Side-chain substitutions in a minibinder against a DUF4652 protein

The starting design is an 87-residue helical minibinder, modelled with its first and third helices resting against a DUF4652 domain-containing protein from Bacillales.

Target sequence: MYKLFYDDTKEEIYQIDPEGKKTVLADSFPSKPEYSPDKRKAIYISPLEWECPGSLYLYDLENGHISELVTPDENQNIPKYAIWLDNKTIALIIGFGAGTTQIGGNVYTINTNEIELKQVTNYSREIQITKLELKHNSLELMGIKYNDDTFNEFVAFNDKIPLDKIN

Starting binder sequence: SEYERELEFDHFMRREFRRAANQALAESRARGGRNAETFRRLLYELLEPLFAEAEQIAREEGVDRDLFELLKRRARRRAARRVRRLQ

Predicted complex (target, then binder):
């Protein structure tokens, strides 16, 4: 079994292999790992920085394998937040990665076996989802809604999506 | 709520960083061009009072100290990336 650790001081992710050997996996200021419910896999975003393109990575604790699930696209959309919905399905926020006003994005899901990204929300730019929370029967969305054309003033925005509407 | 305060603080810091970077770039250009060292110096001069103000606001609004320190580190790393793009 491989072990995965986050170093708070260095803001790095490293592994310890079954022989006890340490290897740094991400040293460009990644997010903290999020573990699947069965603890067999983890996800992290690296780098997770202002206006910096990053990718969502999948780590397999059984064999130490790393794969890039979601990369920056040609329009500079990047992963910004991600959680597990179950052992195979991840919900994530993807949005524009440049500038100071688009601090979030829309919600997507990805199945780790089929590697198919599906869009769940299609909010216009004034709504920026920034955080997701899984409840028993729903995915709760949290973020902001800009209330002017200059994108300076906002209010909190909340929504929820029943899990049976998410495939 | 705590979540709303933290969102507002994050947005404030991003906005103020952009204003400082735009001002430093404009002043650097006014002094005769694309000198990355001049831009760097001007930007960091603007960022120090910004960070002092942001720290005071975080205390007054009850924003988590760890969040302020993280955002300050992110702002400094973003500044370094901006300087590198001018070189």
């Amino acid at each position: 079994m491989y072990k995965l650790f986050y170093d708070d001081t260095k803001e790095e992710i490293y592994q310890i292999d079954p022989e006890g050997k340490k290897t740094v996996l991400a040293d460009s200021f990644p997010s903290k790992p999020e573990y699947s419910p069965d603890k067999r896999k983890a996800i992290y975003i690296s780098p997770l920085e202002w206006e910096c393109p990053g990718s969502l990575y999948l780590y397999d604790l059984e064999n130490g394998h790393i794969s890039e699930l979601v990369t920056p696209d040609e329009n500079q959309n990047i992963p910004k937040y991600a959680i597990w919905l179950d052992n195979k399905t991840i919900a994530l926020i993807i949005g524009f990665g440049a500038g100071t006003t688009q601090i979030g994005g829309n919600v997507y899901t990805i199945n780790t076996n089929e590697i198919e990204l599906k869009q769940v929300t299609n909010y216009s730019r004034e709504i920026q989802i920034t955080k997701l929370e899984l409840k028993h029967n729903s995915l709760e969305l949290m973020g902001i809604k800009y209330n002017d054309d200059t994108f300076n003033e906002f209010v909190a925005f909340n929504d929820k999506i029943p899990l049976d509407k998410i495939n | 709520s705590e979540y709303e305060r933290e969102l507002e603080f994050d947005h404030f810091m991003r906005r103020e960083f952009r204003r400082a970077a735009n001002q430093a770039l404009a002043e650097s250009r006014a002094r005769g061009g694309r000198n990355a060292e001049t831009f760097r110096r001007l930007l960091y001069e603007l960022l120090e009072p910004l960070f002092a103000e942001a720290e005071q606001i975080a205390r007054e609004e009850g924003v988590d100290r760890d969040l302020f320190e993280l955002l300050k580190r992110r702002a400094r790393r973003r500044a370094a990336r901006r300087v590198r793009r001018l070189q």

Helix 1 runs across the target's strands and reaches the loops bearing Trp50 and Thr100. Helix 3 also meets target Trp50 and faces its acidic Glu11, Glu49 and Glu51. Every verdict on binding comes from a computed assessment of a predicted structure, with nothing measured. Each variant is compared with the baseline, the best design up to that point.

What does Arg14→Met do in binder helix 1? It is predicted to weaken binding greatly. Arginine lies against target Trp50 and Ile103, whereas the methionine variant cannot be placed reliably, leaving no new contacts to interpret.

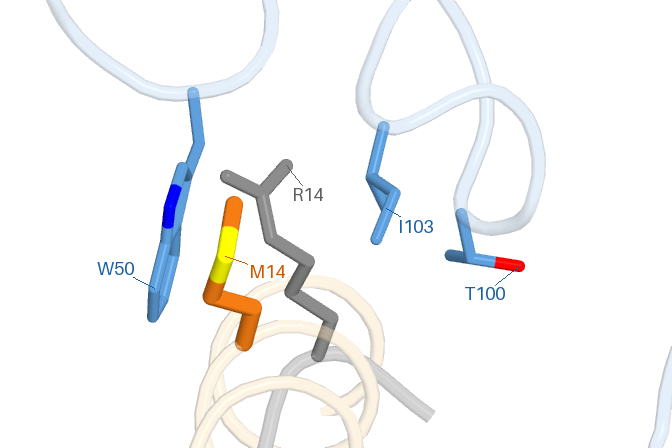
Binder Arg14→Met, with the old side chain in gray, the new one in orange, and target Trp50, Thr100 and Ile103 in blue. Each close-up shows one of several predicted models, with close polar atoms joined by dashes; the text goes by what most predictions agree on, which may be fewer bonds.

How does Arg74→Leu, in helix 3, fare? It is expected to hurt badly. Arginine hydrogen-bonds to the backbone of target Leu48, forms a salt bridge with Glu49 and leans on Trp50. Leucine can make neither polar interaction, which may be why no dependable bound arrangement emerges.

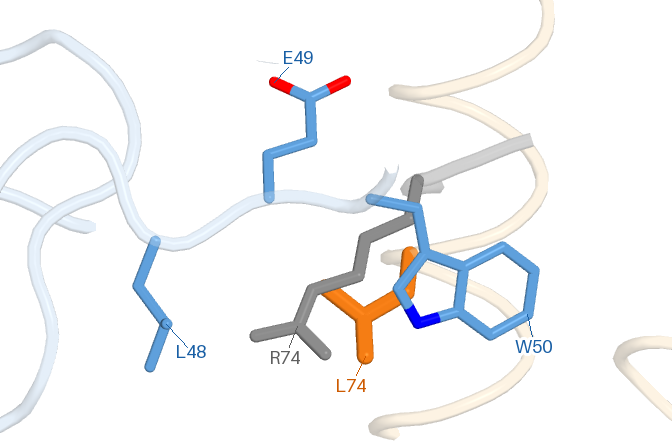
Binder Arg74→Leu beside target Leu48, Glu49 and Trp50.

What follows from Arg77→Lys, a turn further along? Predicted binding is much weaker. Arginine pairs with target Glu11 and Glu49 while resting on Phe29, and with lysine the binder's placement becomes uncertain. Positive charge alone seems insufficient here.

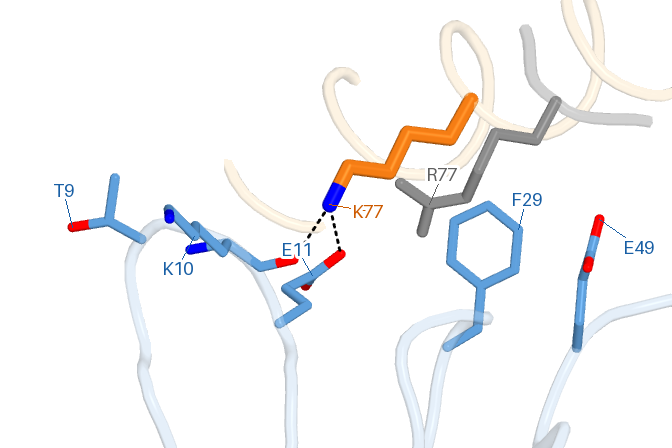
Binder Arg77→Lys with target Glu11, Phe29 and Glu49.

How does Met13→Glu in helix 1 compare? This substitution is expected to hurt severely. Methionine touches target Trp50, and the variant has no convincing docked position. A negative charge may be unwelcome near a tryptophan flanked by glutamates.

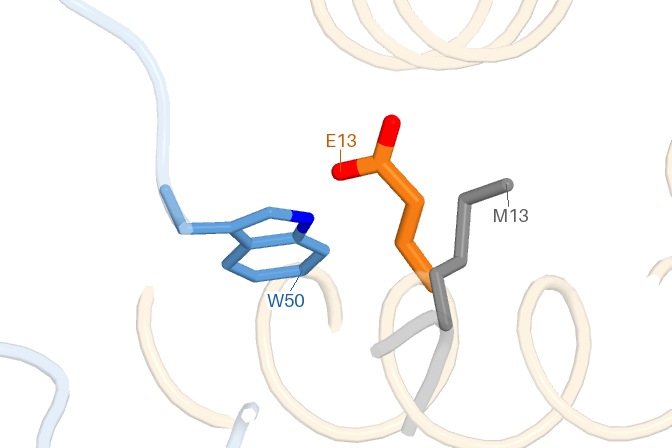
Binder Met13→Glu next to target Trp50.

What is the effect of Arg74→Lys in helix 3? It is predicted to strengthen binding greatly, and the variant becomes the baseline. Lysine keeps arginine's contacts with the target's Leu48 backbone, Glu49 and Trp50. The contacts therefore do not explain the gain, though the smaller charged tip may fit more easily.

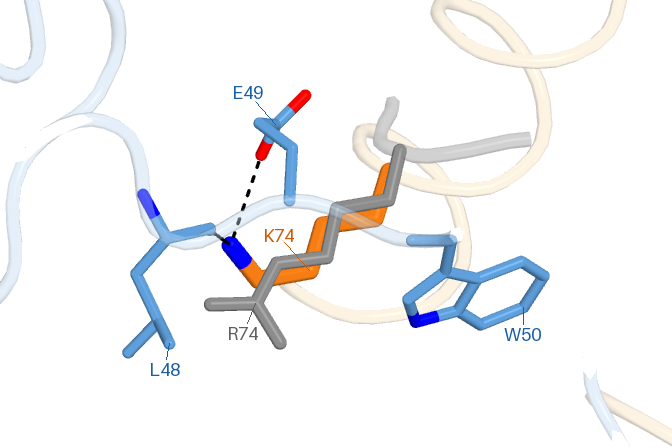
Binder Arg74→Lys alongside target Leu48, Glu49 and Trp50.

What happens with Tyr3→Arg, near the start of helix 1? A large loss of binding is predicted. Tyrosine hydrogen-bonds to target Thr130 and lies against Lys131 and Met142, of which arginine retains only Met142. Binder Leu7 also loses Thr130, and binder Arg81 its salt bridge to Glu49. An aromatic ring plausibly suits this strand surface better than a positive charge beside a lysine.

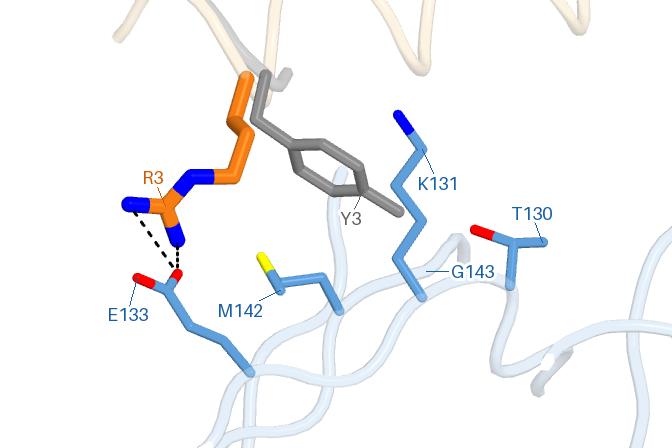
Binder Tyr3→Arg with target Thr130, Lys131 and Met142.

Where does Arg18→Ser, later in helix 1, leave the design? It is expected to help and is carried forward with Lys74. In the baseline, arginine touches target Thr101 and hydrogen-bonds to Asn152, whereas serine only grazes Thr100. Binder Glu4 loses a hydrogen bond to Asn158, but binder Arg14 gains one to the Thr100 backbone, and binder Leu7 and His11 reach Ile103 and Thr101, respectively. A small side chain may let its neighbours settle closer.

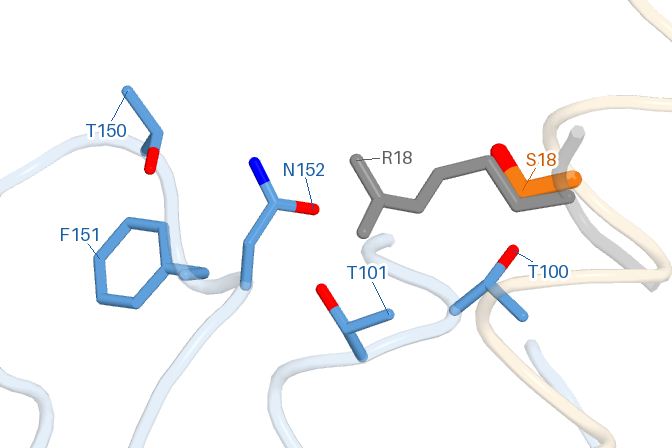
Binder Arg18→Ser near target Thr100, Thr101 and Asn152.

What about Lys74→Glu in helix 3? It is predicted to weaken binding sharply. Lysine engages target Leu48, Glu49 and Trp50, while the variant yields no trustworthy complex. Reversing the charge probably turns attraction to Glu49 into repulsion.

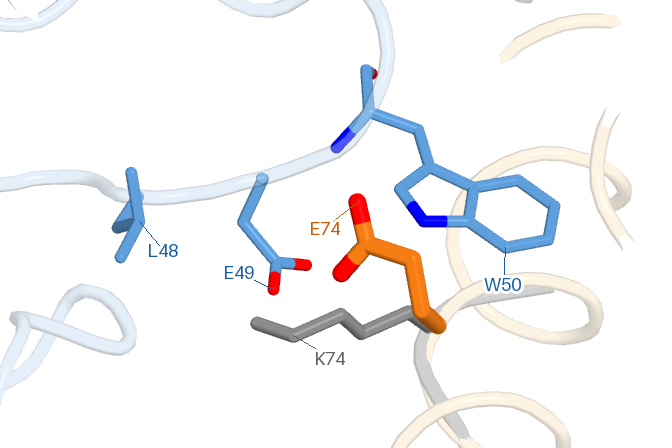
Binder Lys74→Glu, overlaid on the baseline's pose, with target Leu48, Glu49 and Trp50.

And Lys74→Tyr at the same site? It is expected to hurt greatly, with no reliable placement for the binder. A ring could in principle lie on target Trp50, but it cannot reproduce lysine's salt bridge to Glu49, a likely reason for the loss.

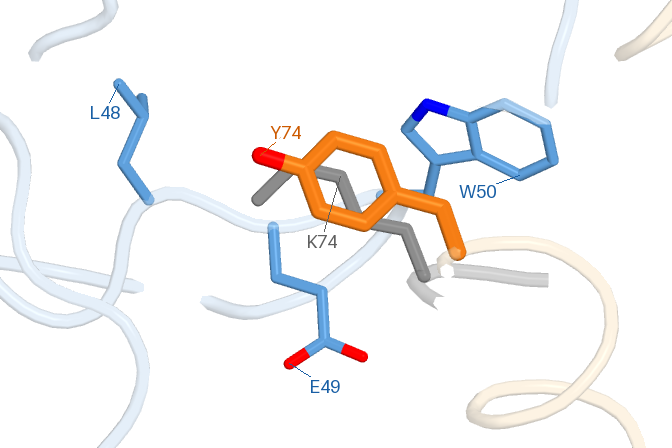
Binder Lys74→Tyr and target Leu48, Glu49 and Trp50.

How does the design respond to Arg77→His in helix 3? Predicted binding falls steeply, and the bound arrangement is unclear. Histidine is short and mostly neutral, so it probably cannot link target Glu11 and Glu49 as arginine does.

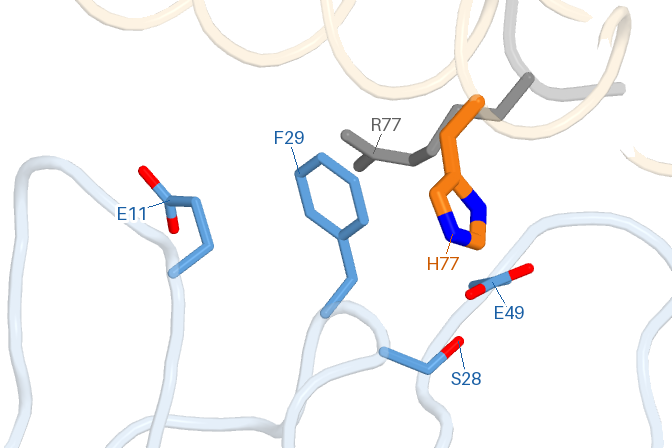
Binder Arg77→His among target Glu11, Ser28, Phe29 and Glu49.

What does the neighbouring Arg78→Ala bring? It is predicted to strengthen binding and joins Ser18 and Lys74 in the baseline. Alanine gives up a salt bridge to target Glu51 but still touches Trp50. Binder Arg82 now pairs with Glu51, suggesting that the smaller residue makes room for another partner. In helix 1, Asp10 replaces Leu7 against target Ile103, and Arg14 reaches target Thr101.

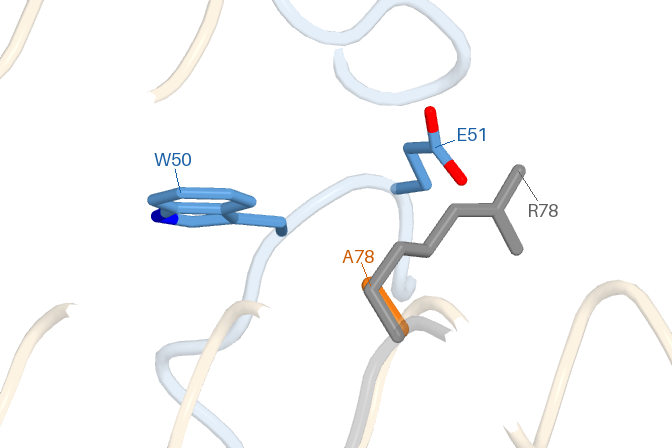
Binder Arg78→Ala beside target Trp50 and Glu51.

How does Lys74→His fare in this helix? It is expected to hurt. Histidine hydrogen-bonds to target Glu49 and lies against it and Trp50, but the salt bridge and the bond to the Leu48 backbone disappear. Together, the variants here suggest a need for a long, positive side chain with a compact tip.

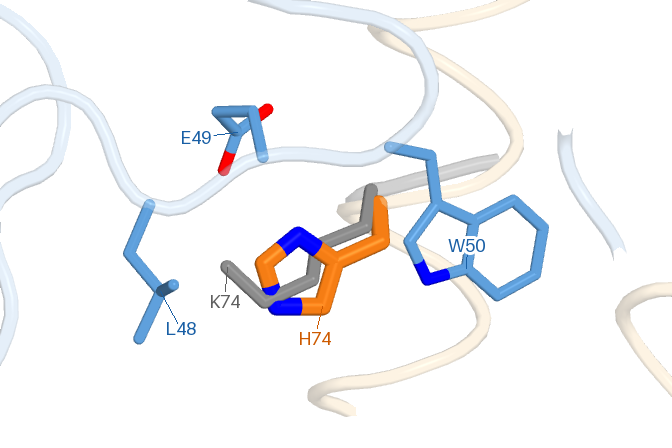
Binder Lys74→His with target Leu48, Glu49 and Trp50.

What comes of Arg14→Leu in helix 1? Binding is predicted to weaken. Leucine still touches target Trp50 and Thr100, but loses Thr101, Ile103 and the hydrogen bond to the Thr100 backbone. As with methionine, a hydrophobic chain seems a poor substitute for arginine's reach and polar end.

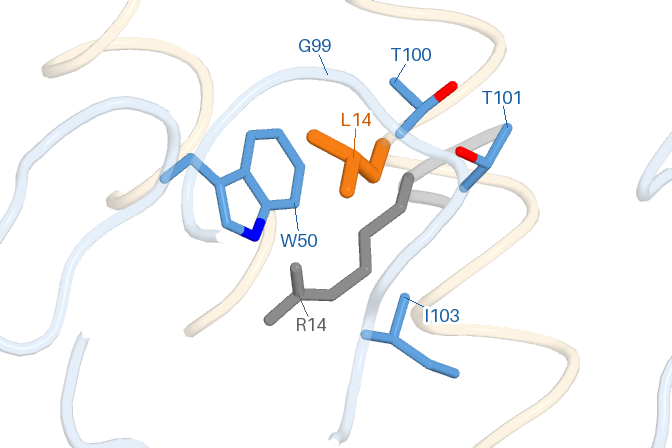
Binder Arg14→Leu amid target Trp50, Thr100, Thr101 and Ile103.

What does Leu71→Val do in helix 3? Predicted binding is essentially unchanged, and the baseline keeps leucine. Valine rests on target Trp50, which leucine now only brushes, while binder Asp10 and Arg14 lose touch with target Ile103 and Thr101, respectively. These small shifts may cancel.

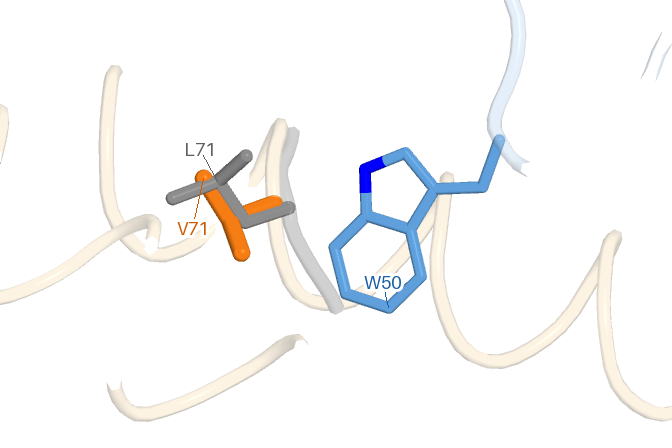
Binder Leu71→Val next to target Trp50.

How does Arg77→Lys fare on the current baseline? It is expected to hurt, though less than it did in the starting design. Lysine keeps target Phe29 and Glu49 and adds a hydrogen bond to Ser28, but no longer pairs with Glu11. Binder Lys74 also loses its salt bridge to Glu49. New packing by binder Leu7, Leu70 and Leu71 apparently does not compensate.

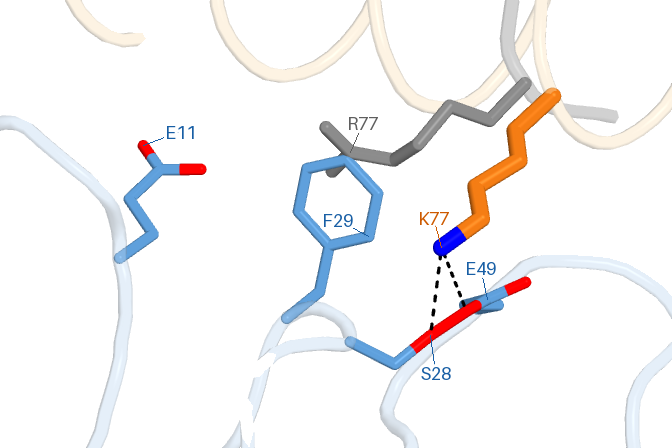
Binder Arg77→Lys near target Glu11, Ser28, Phe29 and Glu49.

And what of Arg77→Trp? It is predicted to weaken binding greatly. Tryptophan retains target Phe29 but forfeits the salt bridges to Glu11 and Glu49, and binder Arg73 picks up contacts with Phe29 and Glu49. All the substitutions here suggest that arginine's broad charged tip matters because it spans both glutamates.

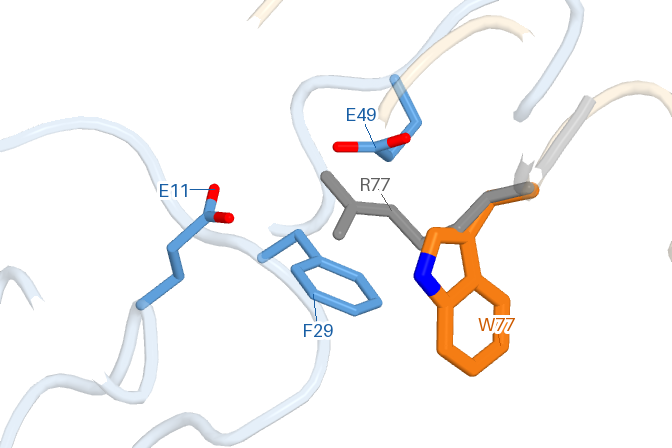
Binder Arg77→Trp with target Glu11, Phe29 and Glu49.

What results from Arg82→Gln, toward the end of helix 3? Weaker binding is expected. Arginine forms a salt bridge with target Glu51 and a hydrogen bond with Thr100, while glutamine only hydrogen-bonds to Glu51. Both charge and length probably contribute.

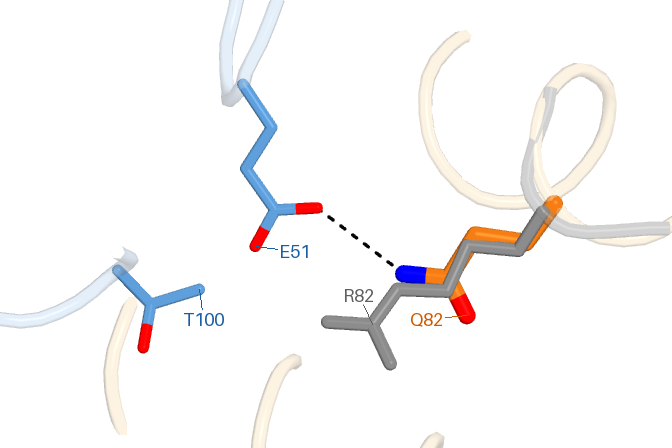
Binder Arg82→Gln beside target Glu51 and Thr100.

How does His11→Leu in helix 1 compare? It is expected neither to help nor to hurt appreciably, so histidine stays. Leucine gives up the hydrogen bond and packing with target Tyr146, keeps Phe154 and gains Ile103 and Ile144. The added hydrophobic contact may offset the lost polar one.

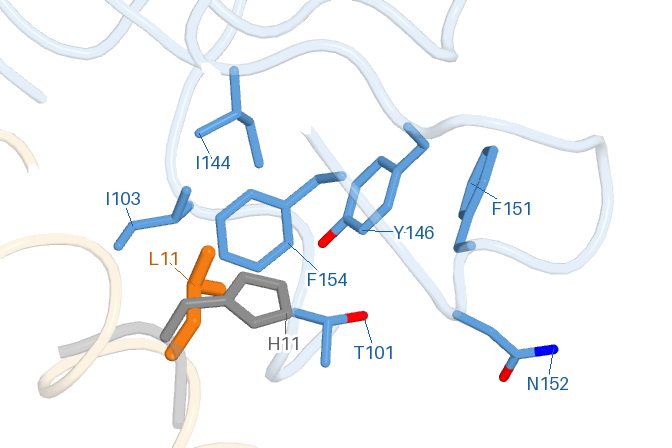
Binder His11→Leu among target Ile103, Ile144, Tyr146 and Phe154.

The best design overall carries Arg18→Ser, Arg74→Lys and Arg78→Ala. It is predicted to bind much more strongly than the start, with a confidently modelled interface.

Final binder sequence: SEYERELEFDHFMRREFSRAANQALAESRARGGRNAETFRRLLYELLEPLFAEAEQIAREEGVDRDLFELLKRKARRAAARRVRRLQ

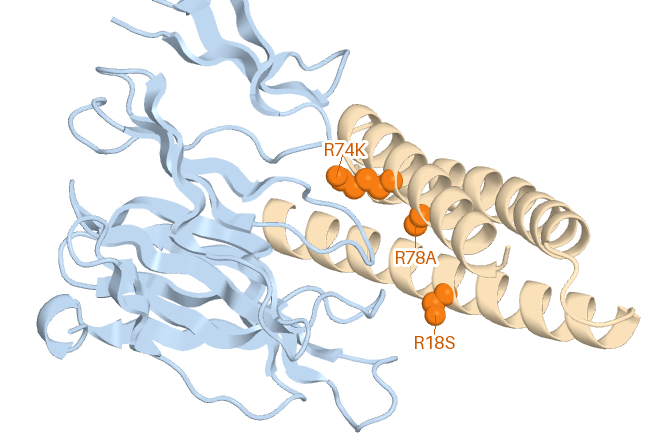
The whole final complex, with the target in pale blue, the binder in pale orange and the side chains that differ from the start as orange spheres.

The predictions favor a binder that meets the target's acidic patch with particular positive side chains on helix 3: lysine at 74 for Glu49 and the Leu48 backbone, arginine at 77 for Glu11 and Glu49, and arginine at 82 for Glu51. On helix 1, they favor tyrosine at 3 against the target's strands and arginine at 14 between its Trp50 and Thr100 loops. Small residues are preferred to arginine at binder positions 18 and 78, while 11 accepts histidine or leucine and 71 accepts leucine or valine. The predictions argue against glutamate at 13 or 74, uncharged replacements at 14, 74, 77 or 82, arginine at 3, and treating lysine and arginine as interchangeable.